# Fitting a Helical Minibinder to YceD

An isoleucine on the surface of the target, large ribosomal RNA subunit accumulation protein YceD from Alteromonadaceae, lay within reach of three side chains of an 80-residue starting minibinder. Around it spread a site of mixed hydrophobic and acidic character. All structures were computed models, and the binding outcomes drawn from them were predictions, not measurements.

Target sequence: MQKVKMPIEIDPIKSAQKRSDYSGVYLLENLKRLNDITLDKSGVVDVELCCKVDEQGLTVLLVDAQTDVLITCERCGGEMPYHLTFSTVFTPESKKVDEDLVPAEYEIVAVDEFGLINLRDLVEDELILSLPNFPKHEIDDCLISQDAMSWGEIDEQVSTKPNPFDVLKKLKTQKD

Starting binder: DFEEEIEELIKEFKKRKGKSHGKRILQLFQIFILKMRKLRRRMRRKKRKKNKDDDDDDEEEFEKFFKELLEKLKKLLKED

This is the structural model for those sequences.
């Protein structure tokens, strides 16, 4: 397994004209915004980048990435591994391109004063967007769900307050 | 307003204990900021086709407000 580090910044125009391809990694420890919301920063993000000019003459960066993160289950409060993956087509903003003609599926991204984009920031953005809003274990993997709820007897009262589980489990592992 | 709803959410977060809720709130705000950037770009496309040109700067003020809010939440997490 080759662990080549992806470039942090890229010249999208030059890379697309050369049809540059990159395959490599970012270290999770360097993705600080993602680290603020996950439980473990060890590991890598595997990234594939394909740079080209599309049929309309637009510069495109096709980015595929995947990683495994550790997040908190919202049902039991325990740790859960979660696989993040995305596949996104980016195109740099340009004053020479009418943005109304850019395909809706392309994500238009800003370029800096030197014509560069920060690829690592884009990958981190997409990973954050790939996180589930309300992560939960499968029912069988969650300690609280096997113990507390009998289906059919308490269905309406349970929907109003999640506190019964937190109160019953306060003695073991987590606190609200 | 949006700002009042966010401020009420911060007050609710302050009443709660535990840093685990803080990470979830940070996640939601980071997602919100990123989605607002995407929405702003779509609305710019729509405005070019129409004659609505009163305040294109409102979206930048929105983004600045939410970035300040995120920094405030990060400080609250460190104090807990």
């Amino acid at each position: 397994m080759q662990k080549v580090k992806m470039p942090i910044e890229i010249d999208p125009i030059k890379s697309a004209q050369k049809r540059s391809d990159y395959s490599g990694v970012y270290l999770l420890e360097n993705l600080k915004r993602l680290n603020d919301i996950t439980l473990d920063k060890s590991g890598v993000v595997d990234v594939e980048l394909c740079c080209k000019v599309d049929e309309q003459g637009l510069t495109v960066l096709l980015v595929d990435a995947q990683t495994d993160v550790l997040i908190t289950c919202e049902r039991c409060g325990g740790e859960m591994p979660y696989h993040l993956t995305f596949s996104t087509v980016f195109t740099p903003e340009s004053k020479k391109v009418d943005e109304d003609l850019v395909p809706a599926e392309y994500e238009i991204v800003a370029v800096d004063e030197f014509g560069l984009i920060n690829l690592r920031d884009l990958v981190e953005d997409e990973l954050i967007l790939s996180l589930p809003n309300f992560p939960k274990h499968e029912i069988d993997d969650c300690l609280i769900s096997q113990d507390a709820m009998s289906w059919g007897e308490i269905d309406e009262q349970v929907s109003t307050k999640p506190n019964p589980f937190d109160v019953l489990k306060k003695l073991k592992t987590q606190k609200d | 307003d949006f700002e009042e709803e966010i401020e009420e959410l911060i007050k609710e977060f302050k009443k709660r204990k535990g840093k685990s809720h803080g990470k979830r709130i940070l996640q939601l705000f980071q997602i919100f900021i990123l989605k607002m950037r995407k929405l702003r770009r779509r609305m710019r496309r729509k405005k070019r086709k129409k004659n609505k040109d009163d305040d294109d700067d409102d979206e930048e003020e929105f983004e600045k407000f939410f970035k300040e809010l995120l920094e405030k939440l990060k400080k609250l997490l460190k104090e807990d």

The binder's second helix ran across that isoleucine, target I37, and the neighboring patch of I128, L129 and L131. Its basic side chains reached toward target E74 at one end and E93, E99 and E126 at the other. Each step made three substitutions in the template, the best design up to that point, and was judged against it.

## Step 1: Q27→H, L34→D, R45→H

With Q27→H, L34→D and R45→H, predicted affinity decreased, and the starting design remained the template. The variant could not be placed reliably, so only the old contacts offered clues. Binder L34 had rested against target D125, I128 and L129, where an aspartate would probably put negative charge beside both an acid and nonpolar groups. Binder Q27 and R45 had hydrogen-bonded to the backbone of target P132 and E99, respectively, and those bonds were also at risk.

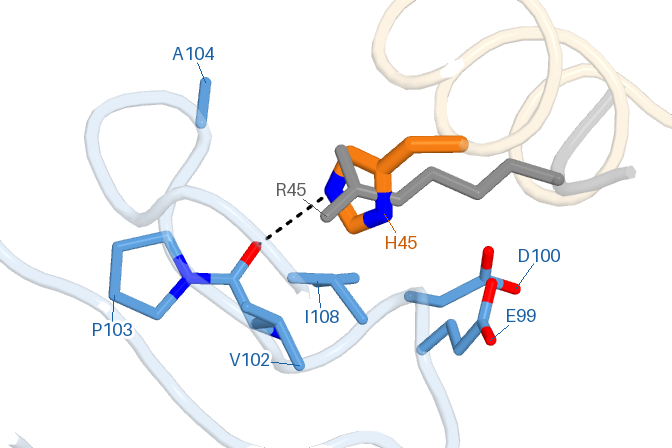
Binder R45→H near target E99, D100 and I108, with the old side chain in gray, the new one in orange and target residues in blue. These views use one predicted model apiece and draw its polar contacts as dashes; the text counts only contacts that most of the models share.

## Step 2: Q30→E, R41→K, K74→L

Q30→E, R41→K and K74→L were predicted to be tolerated, without displacing the template. Binder E30 gave up the glutamine's contacts with target R33 and I128 and only grazed I37. Binder K41 kept a hydrogen bond to the target I108 backbone but lost the salt bridges to E93 and E99. In the third helix, binder L74 exchanged a salt bridge with target D36 for packing against V167 and L171. The binder moved, and fresh contacts may have offset the losses.

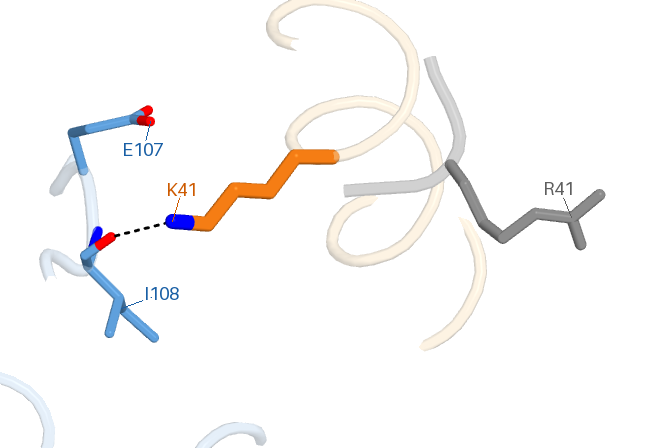
Binder R41→K beside target E107 and I108, with the old binder superimposed on the new pose.

## Step 3: K17→R, R24→K, Q30→M

The modelled interaction was essentially unchanged by K17→R, R24→K and Q30→M, and the template stayed. Binder K24 preserved the salt bridge to target E74 and bonded to the N133 backbone, though it no longer lay against F134. Binder M30 lost a hydrogen bond to target R33 while adding packing on I37, apparently an even trade. Neither loop residue at binder position 17 made a lasting contact.

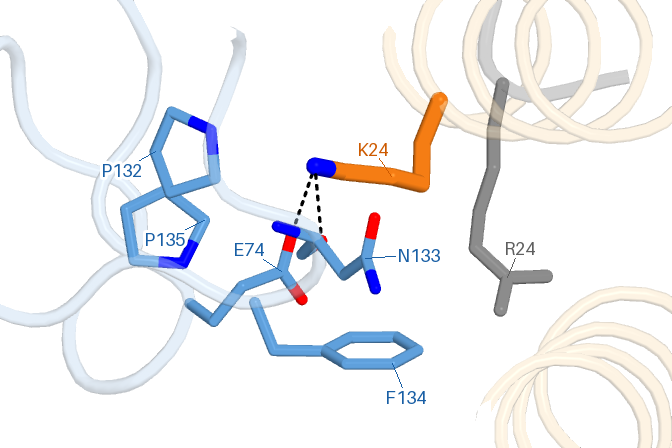
Binder R24→K among target E74, N133 and F134.

## Step 4: R24→L, I31→L, L34→P

The variant carrying R24→L, I31→L and L34→P was inferior by the score and was set aside. No dependable complex emerged. Proline lacks the backbone NH that a helix needs, so binder P34 plausibly distorted the segment facing target D125, I128 and L129. The effects of the two leucines, which replaced binder contacts with target E74, F134 and I128, could not be separated from it.

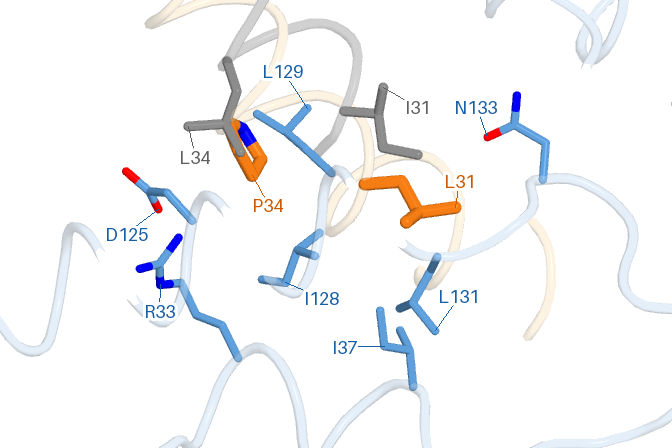
Binder L34→P and I31→L opposite target D125, I128 and L129.

## Step 5: L34→F, R45→H, K49→H

L34→F, R45→H and K49→H weakened the modelled interaction, leaving the template in place. The binding geometry was again uncertain. A phenylalanine ring may have been too bulky for the space that binder L34 occupied against target I128 and L129. Histidine, shorter and mostly neutral, may also have suited target E99 and D100 less well than binder R45 and K49 had.

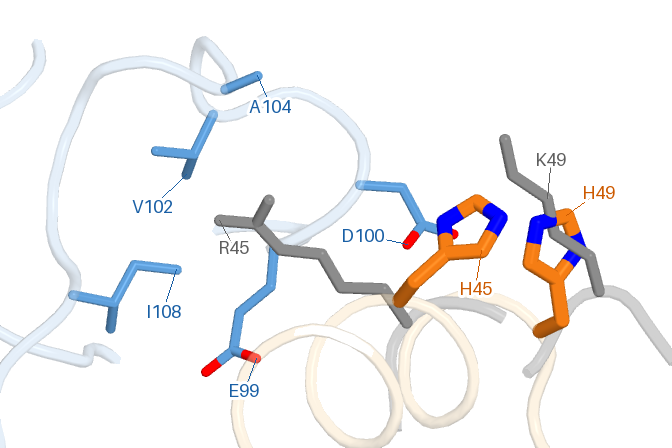
Binder R45→H and K49→H near target E99 and D100, with the variant superimposed on the earlier pose.

## Step 6: K23→H, R24→K, R45→F

After K23→H, R24→K and R45→F, predicted affinity held steady, and the template was retained. Binder H23 kept the lysine's packing on target I37 and L39 and one of its two backbone hydrogen bonds, that to D36. Binder K24 again paired with target E74. In the shifted pose, binder F45 lay against target E93 and E99 without the arginine's hydrogen bond, suggesting that positive charge was not essential there.

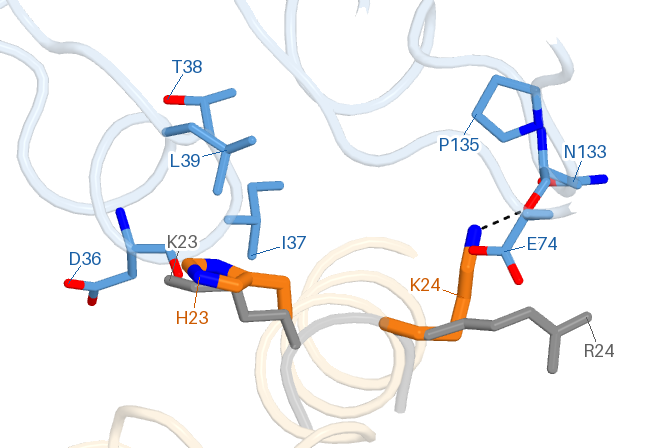
Binder K23→H and R24→K with target D36, I37, L39 and E74.

## Step 7: Q27→M, Q30→Y, I31→Q

Q27→M, Q30→Y and I31→Q increased predicted affinity, and this variant became the template. Binder M27 gave up a hydrogen bond to the target P132 backbone but packed against I37, L131 and N133, a largely nonpolar setting suited to methionine. Binder Y30 left target I128, lay against R33 and I37, and hydrogen-bonded to D36.

Binder I31 had simply touched target I128, whereas Q31 packed on I128 and L129 and bonded to the backbone of I128 and L131. Even a hydrophobic patch can expose backbone groups that an amide can satisfy. The binder also repositioned, and the gain could not be assigned to any single substitution.

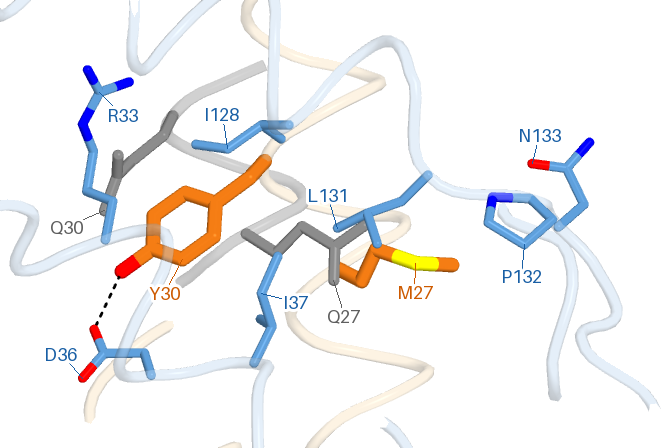
Binder Q30→Y and Q27→M around target R33, D36, I37 and L131.

## Step 8: M27→V, L34→F, K72→P

M27→V, L34→F and K72→P were predicted to be damaging and were not kept. With no trustworthy pose, several explanations remained open. Valine was probably too short to span target I37, L131 and N133 as binder M27 had. Binder K72 had no stable target contact, but proline could have disrupted the third helix. Phenylalanine at binder position 34 had now appeared in two unfavorable variants, consistent with limited room.

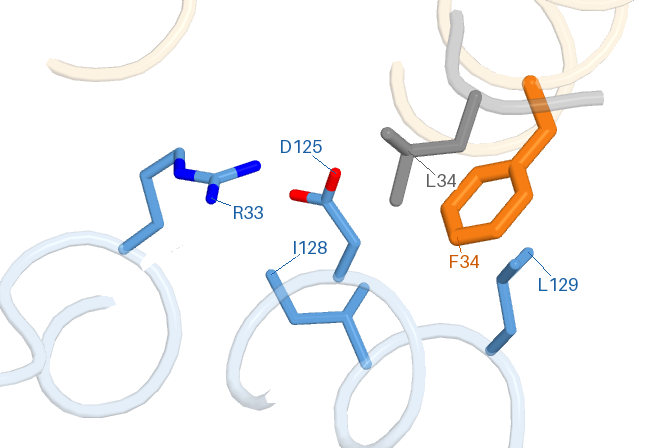
Binder L34→F facing target D125, I128 and L129, with the variant superimposed on the earlier pose.

## Step 9: R24→L, L34→I, L73→F

The modelled interaction became much stronger with R24→L, L34→I and L73→F, and all three entered the template. Binder L24 kept the packing against target E74 and F134 but surrendered the salt bridge and a hydrogen bond to N133. As the pose adjusted, binder H21 took up hydrogen bonding and packing with target E74, and binder K17 formed a salt bridge with target D36.

Binder I34 retained the leucine's three partners, while binder F73 reached target P164, which L73 had not. Aromatic rings often pack well on proline. The benefit belonged to the set, but the presence of R24→L suggested that it had not been the main problem in step 4.

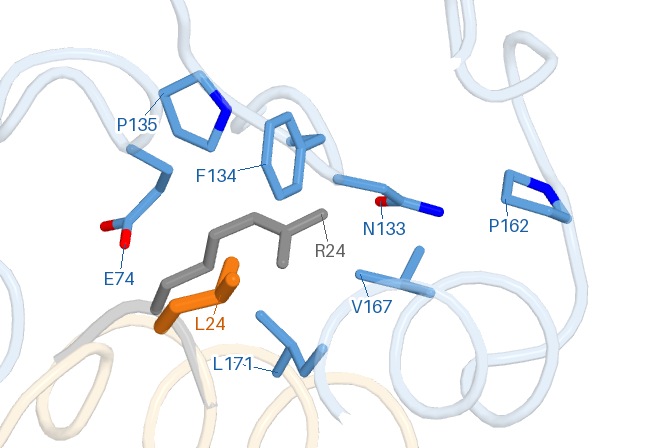
Binder R24→L beside target E74, N133 and F134.

## Step 10: H21→M, F65→E, L76→I

Predicted affinity fell sharply with H21→M, F65→E and L76→I, so the step 9 template stood. Binder M21 lost both the hydrogen bond and the packing that histidine had made with target E74. Binder positions 65 and 76 had no persistent target contact before or after, although replacing a phenylalanine with a charged residue could have unsettled the binder's own fold.

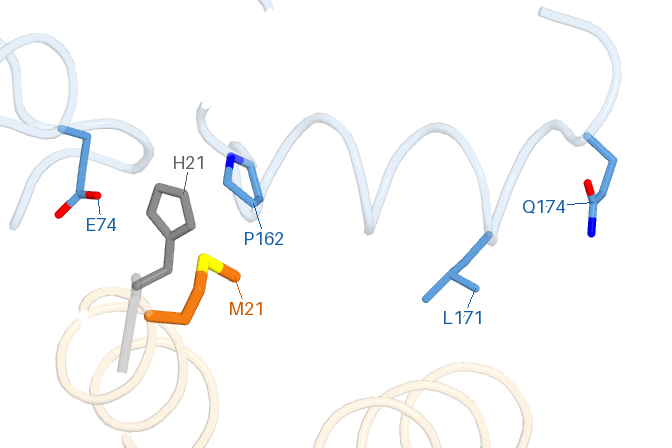
Binder H21→M near target E74, P162 and L171.

## Step 11: H21→M, K35→R, L69→F

H21→M, K35→R and L69→F gave a design far inferior by the score, which was discarded. Binder R35 touched target L129 as the lysine had, and binder F69, like L69, stayed off the interface. Binder M21 again failed to engage target E74, and the displaced binder lost the salt bridges from its K14 and K17 to target D36. Two large losses sharing H21→M pointed toward the histidine's importance.

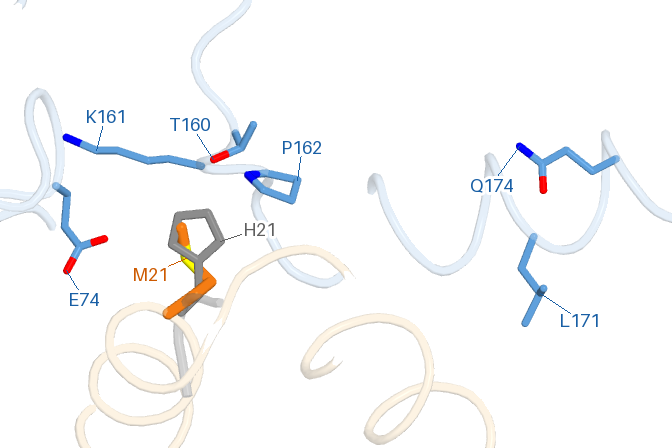
Binder H21→M with target E74, K161 and P162.

## Step 12: R42→M, R45→Y, K46→P

R42→M, R45→Y and K46→P were predicted to be severely damaging, and none was carried forward. Binder R42 had packed on target I108 and hydrogen-bonded to the backbone of P103, A104 and Y106; methionine did neither. Binder Y45 kept contact with target E99 and added I108. Binder K46 had only brushed target E99, so any harm from proline probably came through bending the main binding helix.

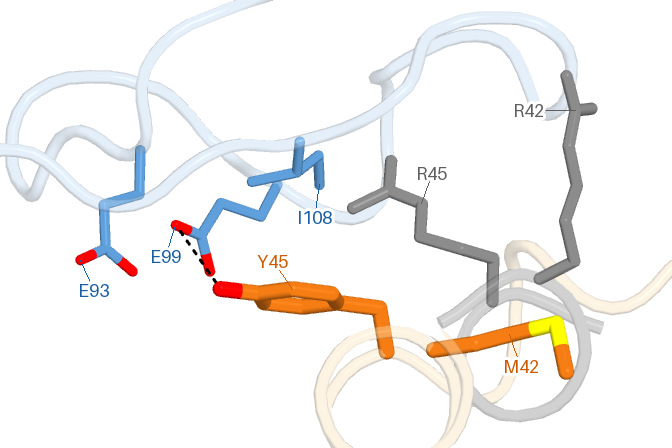
Binder R45→Y and R42→M near target E93, E99 and I108, with the old binder superimposed on the new pose.

## Step 13: K14→V, K72→Y, E79→R

Under K14→V, K72→Y and E79→R, the modelled interaction grew much weaker, and the template was kept. Valine removed the packing and salt bridge between binder K14, in the first helix, and target D36. As the binder moved, its K17 lost the salt bridge to that same aspartate. Binder positions 72 and 79 had no steady partners in either design, leaving the lost charge pairing as the likeliest explanation.

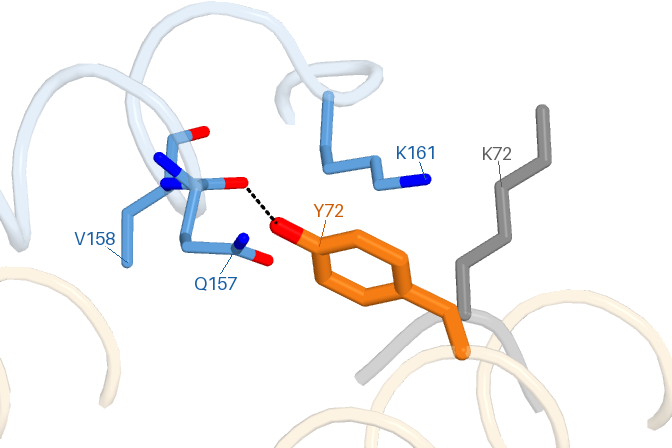
Binder K72→Y near target Q157, V158 and K161, with the old binder superimposed on the new pose.

## Step 14: L24→E, F73→M, L76→A

L24→E, F73→M and L76→A caused a large decrease in predicted affinity and were dropped. Binder E24 no longer packed on target F134 and sat close to E74, where like charges would be expected to repel. Arginine, lysine and leucine had all been accommodated at that position. Binder M73 also lost the contact with target P164, while binder position 76 remained outside the interface.

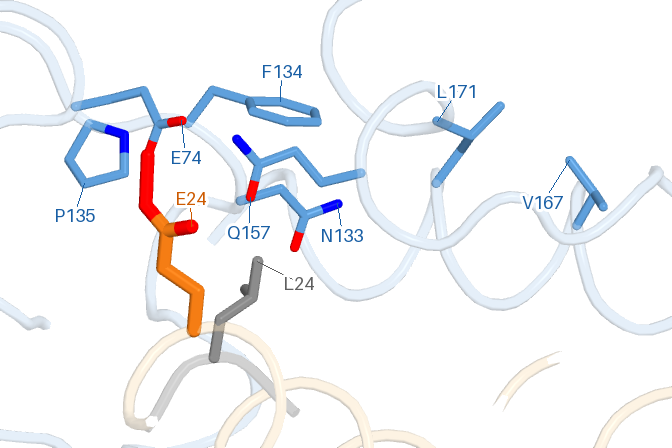
Binder L24→E beside target E74 and F134.

## Step 15: L26→K, R48→F, F73→Q

The combination of L26→K, R48→F and F73→Q was markedly inferior by the score and did not replace the template. Binder K26 gained a salt bridge to target D36 but abandoned the leucine's packing on I37, and binder K17 lost its own bridge to D36. The new ion pair thus seemed only to replace an existing one. Binder Q73 made no lasting contact with target P164, and binder F48 lost a marginal touch with target S94 and K95.

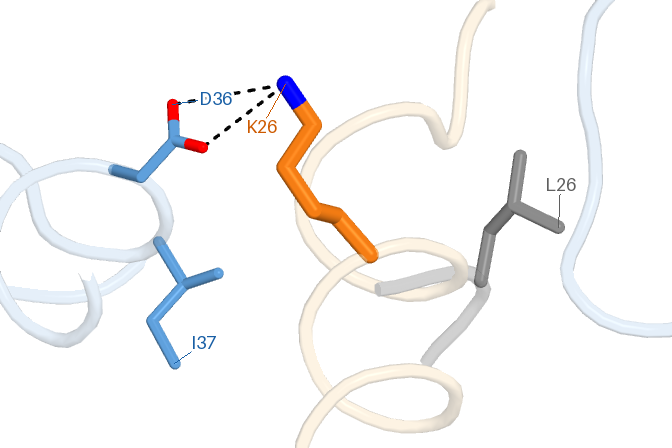
Binder L26→K at target D36 and I37, with the old binder superimposed on the new pose.

## Step 16: K35→R, R42→K, L69→F

K35→R, R42→K and L69→F left predicted affinity about level, and the template unchanged. Binder R35 still rested on target L129, and binder F69 made no steady contact. Their tolerance here further implicated H21→M in step 11.

Binder K42 lost all of the arginine's contacts, perhaps offset by a new salt bridge from binder R45 to target E99. Those contacts alone therefore seemed unlikely to explain step 12, where the proline or the loss of positive charge may have mattered more.

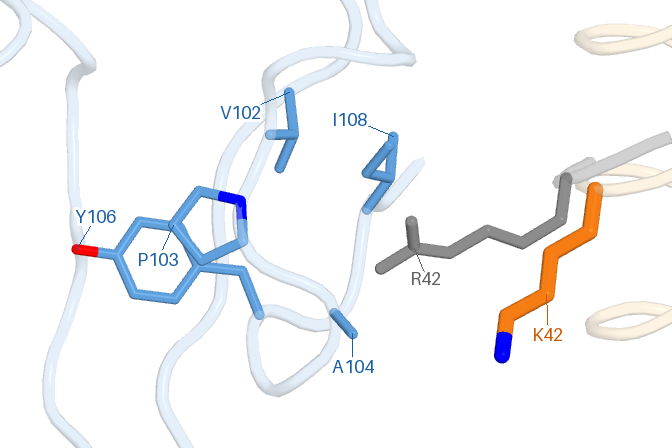
Binder R42→K near target P103, A104, Y106 and I108.

## Step 17: I25→L, R48→A, E79→A

I25→L, R48→A and E79→A were predicted to be neutral and were not adopted. Binder positions 25 and 79 did not engage the target, and binder R48 had only skimmed target S94 and K95, so there was little to lose. Binder K14 stopped packing on target D36 but kept its salt bridge, hinting that charge was its more useful feature.

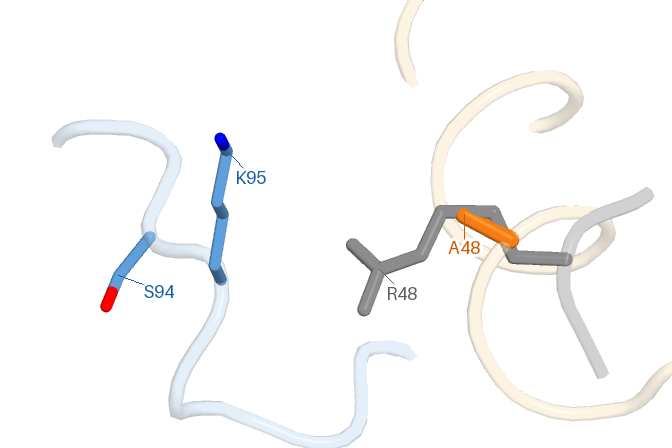
Binder R48→A near target S94 and K95.

## Step 18: L26→M, L28→F, K46→L

L26→M, L28→F and K46→L greatly weakened the modelled interaction, and the template stayed. Binder M26 made only glancing contact with target D36 and I37, where leucine had packed. Binder F28 pressed against target N133, which L28 had scarcely reached, and binder L46 lost a faint contact with target E99. The larger ring may have nudged the helix aside, since binder H21 also stopped packing on target E74.

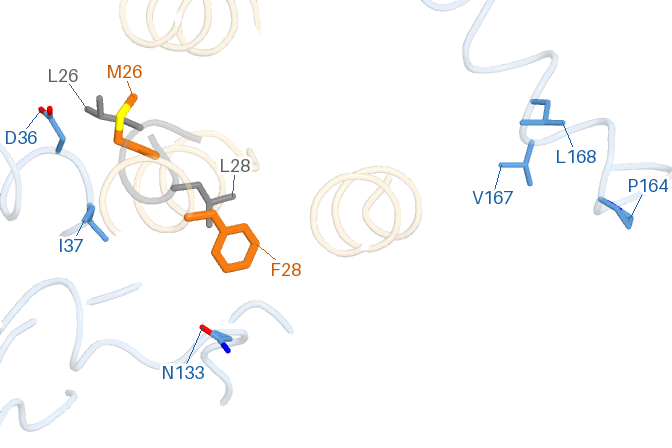
Binder L28→F and L26→M with target D36, I37, N133 and P164.

## The resulting design

The best design overall came from step 9 and carried R24→L, Q27→M, Q30→Y, I31→Q, L34→I and L73→F. Its predicted affinity was far higher than that of the starting binder, and its interface was modelled with confidence.

Final binder: DFEEEIEELIKEFKKRKGKSHGKLILMLFYQFIIKMRKLRRRMRRKKRKKNKDDDDDDEEEFEKFFKELLEKFKKLLKED

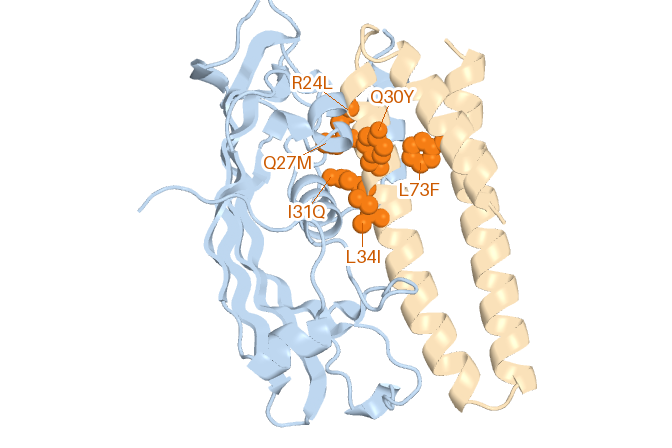
The whole final complex, with the target in pale blue, the binder in pale orange and side chains that differ from the start as orange spheres.

## What the predictions favored

Because substitutions came in threes, these preferences were inferences. At the center, the predictions favored an unbroken helix placing binder L26, M27 and Y30 around target I37, with the tyrosine also bonding to D36. Target I128 and L129 suited an amide at binder position 31, able to reach the backbone, and a medium aliphatic side chain at 34.

At the edges, the models favored lysines at binder positions 14 and 17 for target D36, histidine at 21 for target E74, leucine at 24 for target F134 and phenylalanine at 73 for target P164. Binder K38 paired with target E107 and E126 in the final model but was never varied. Binder positions 41, 42, 45 and 48 accepted some replacements.

The predictions argued against proline within the helices, an acid at binder position 24, an acid or aromatic ring at 34, and replacements that loosened the hold of binder H21 on target E74 or binder L26 on target I37.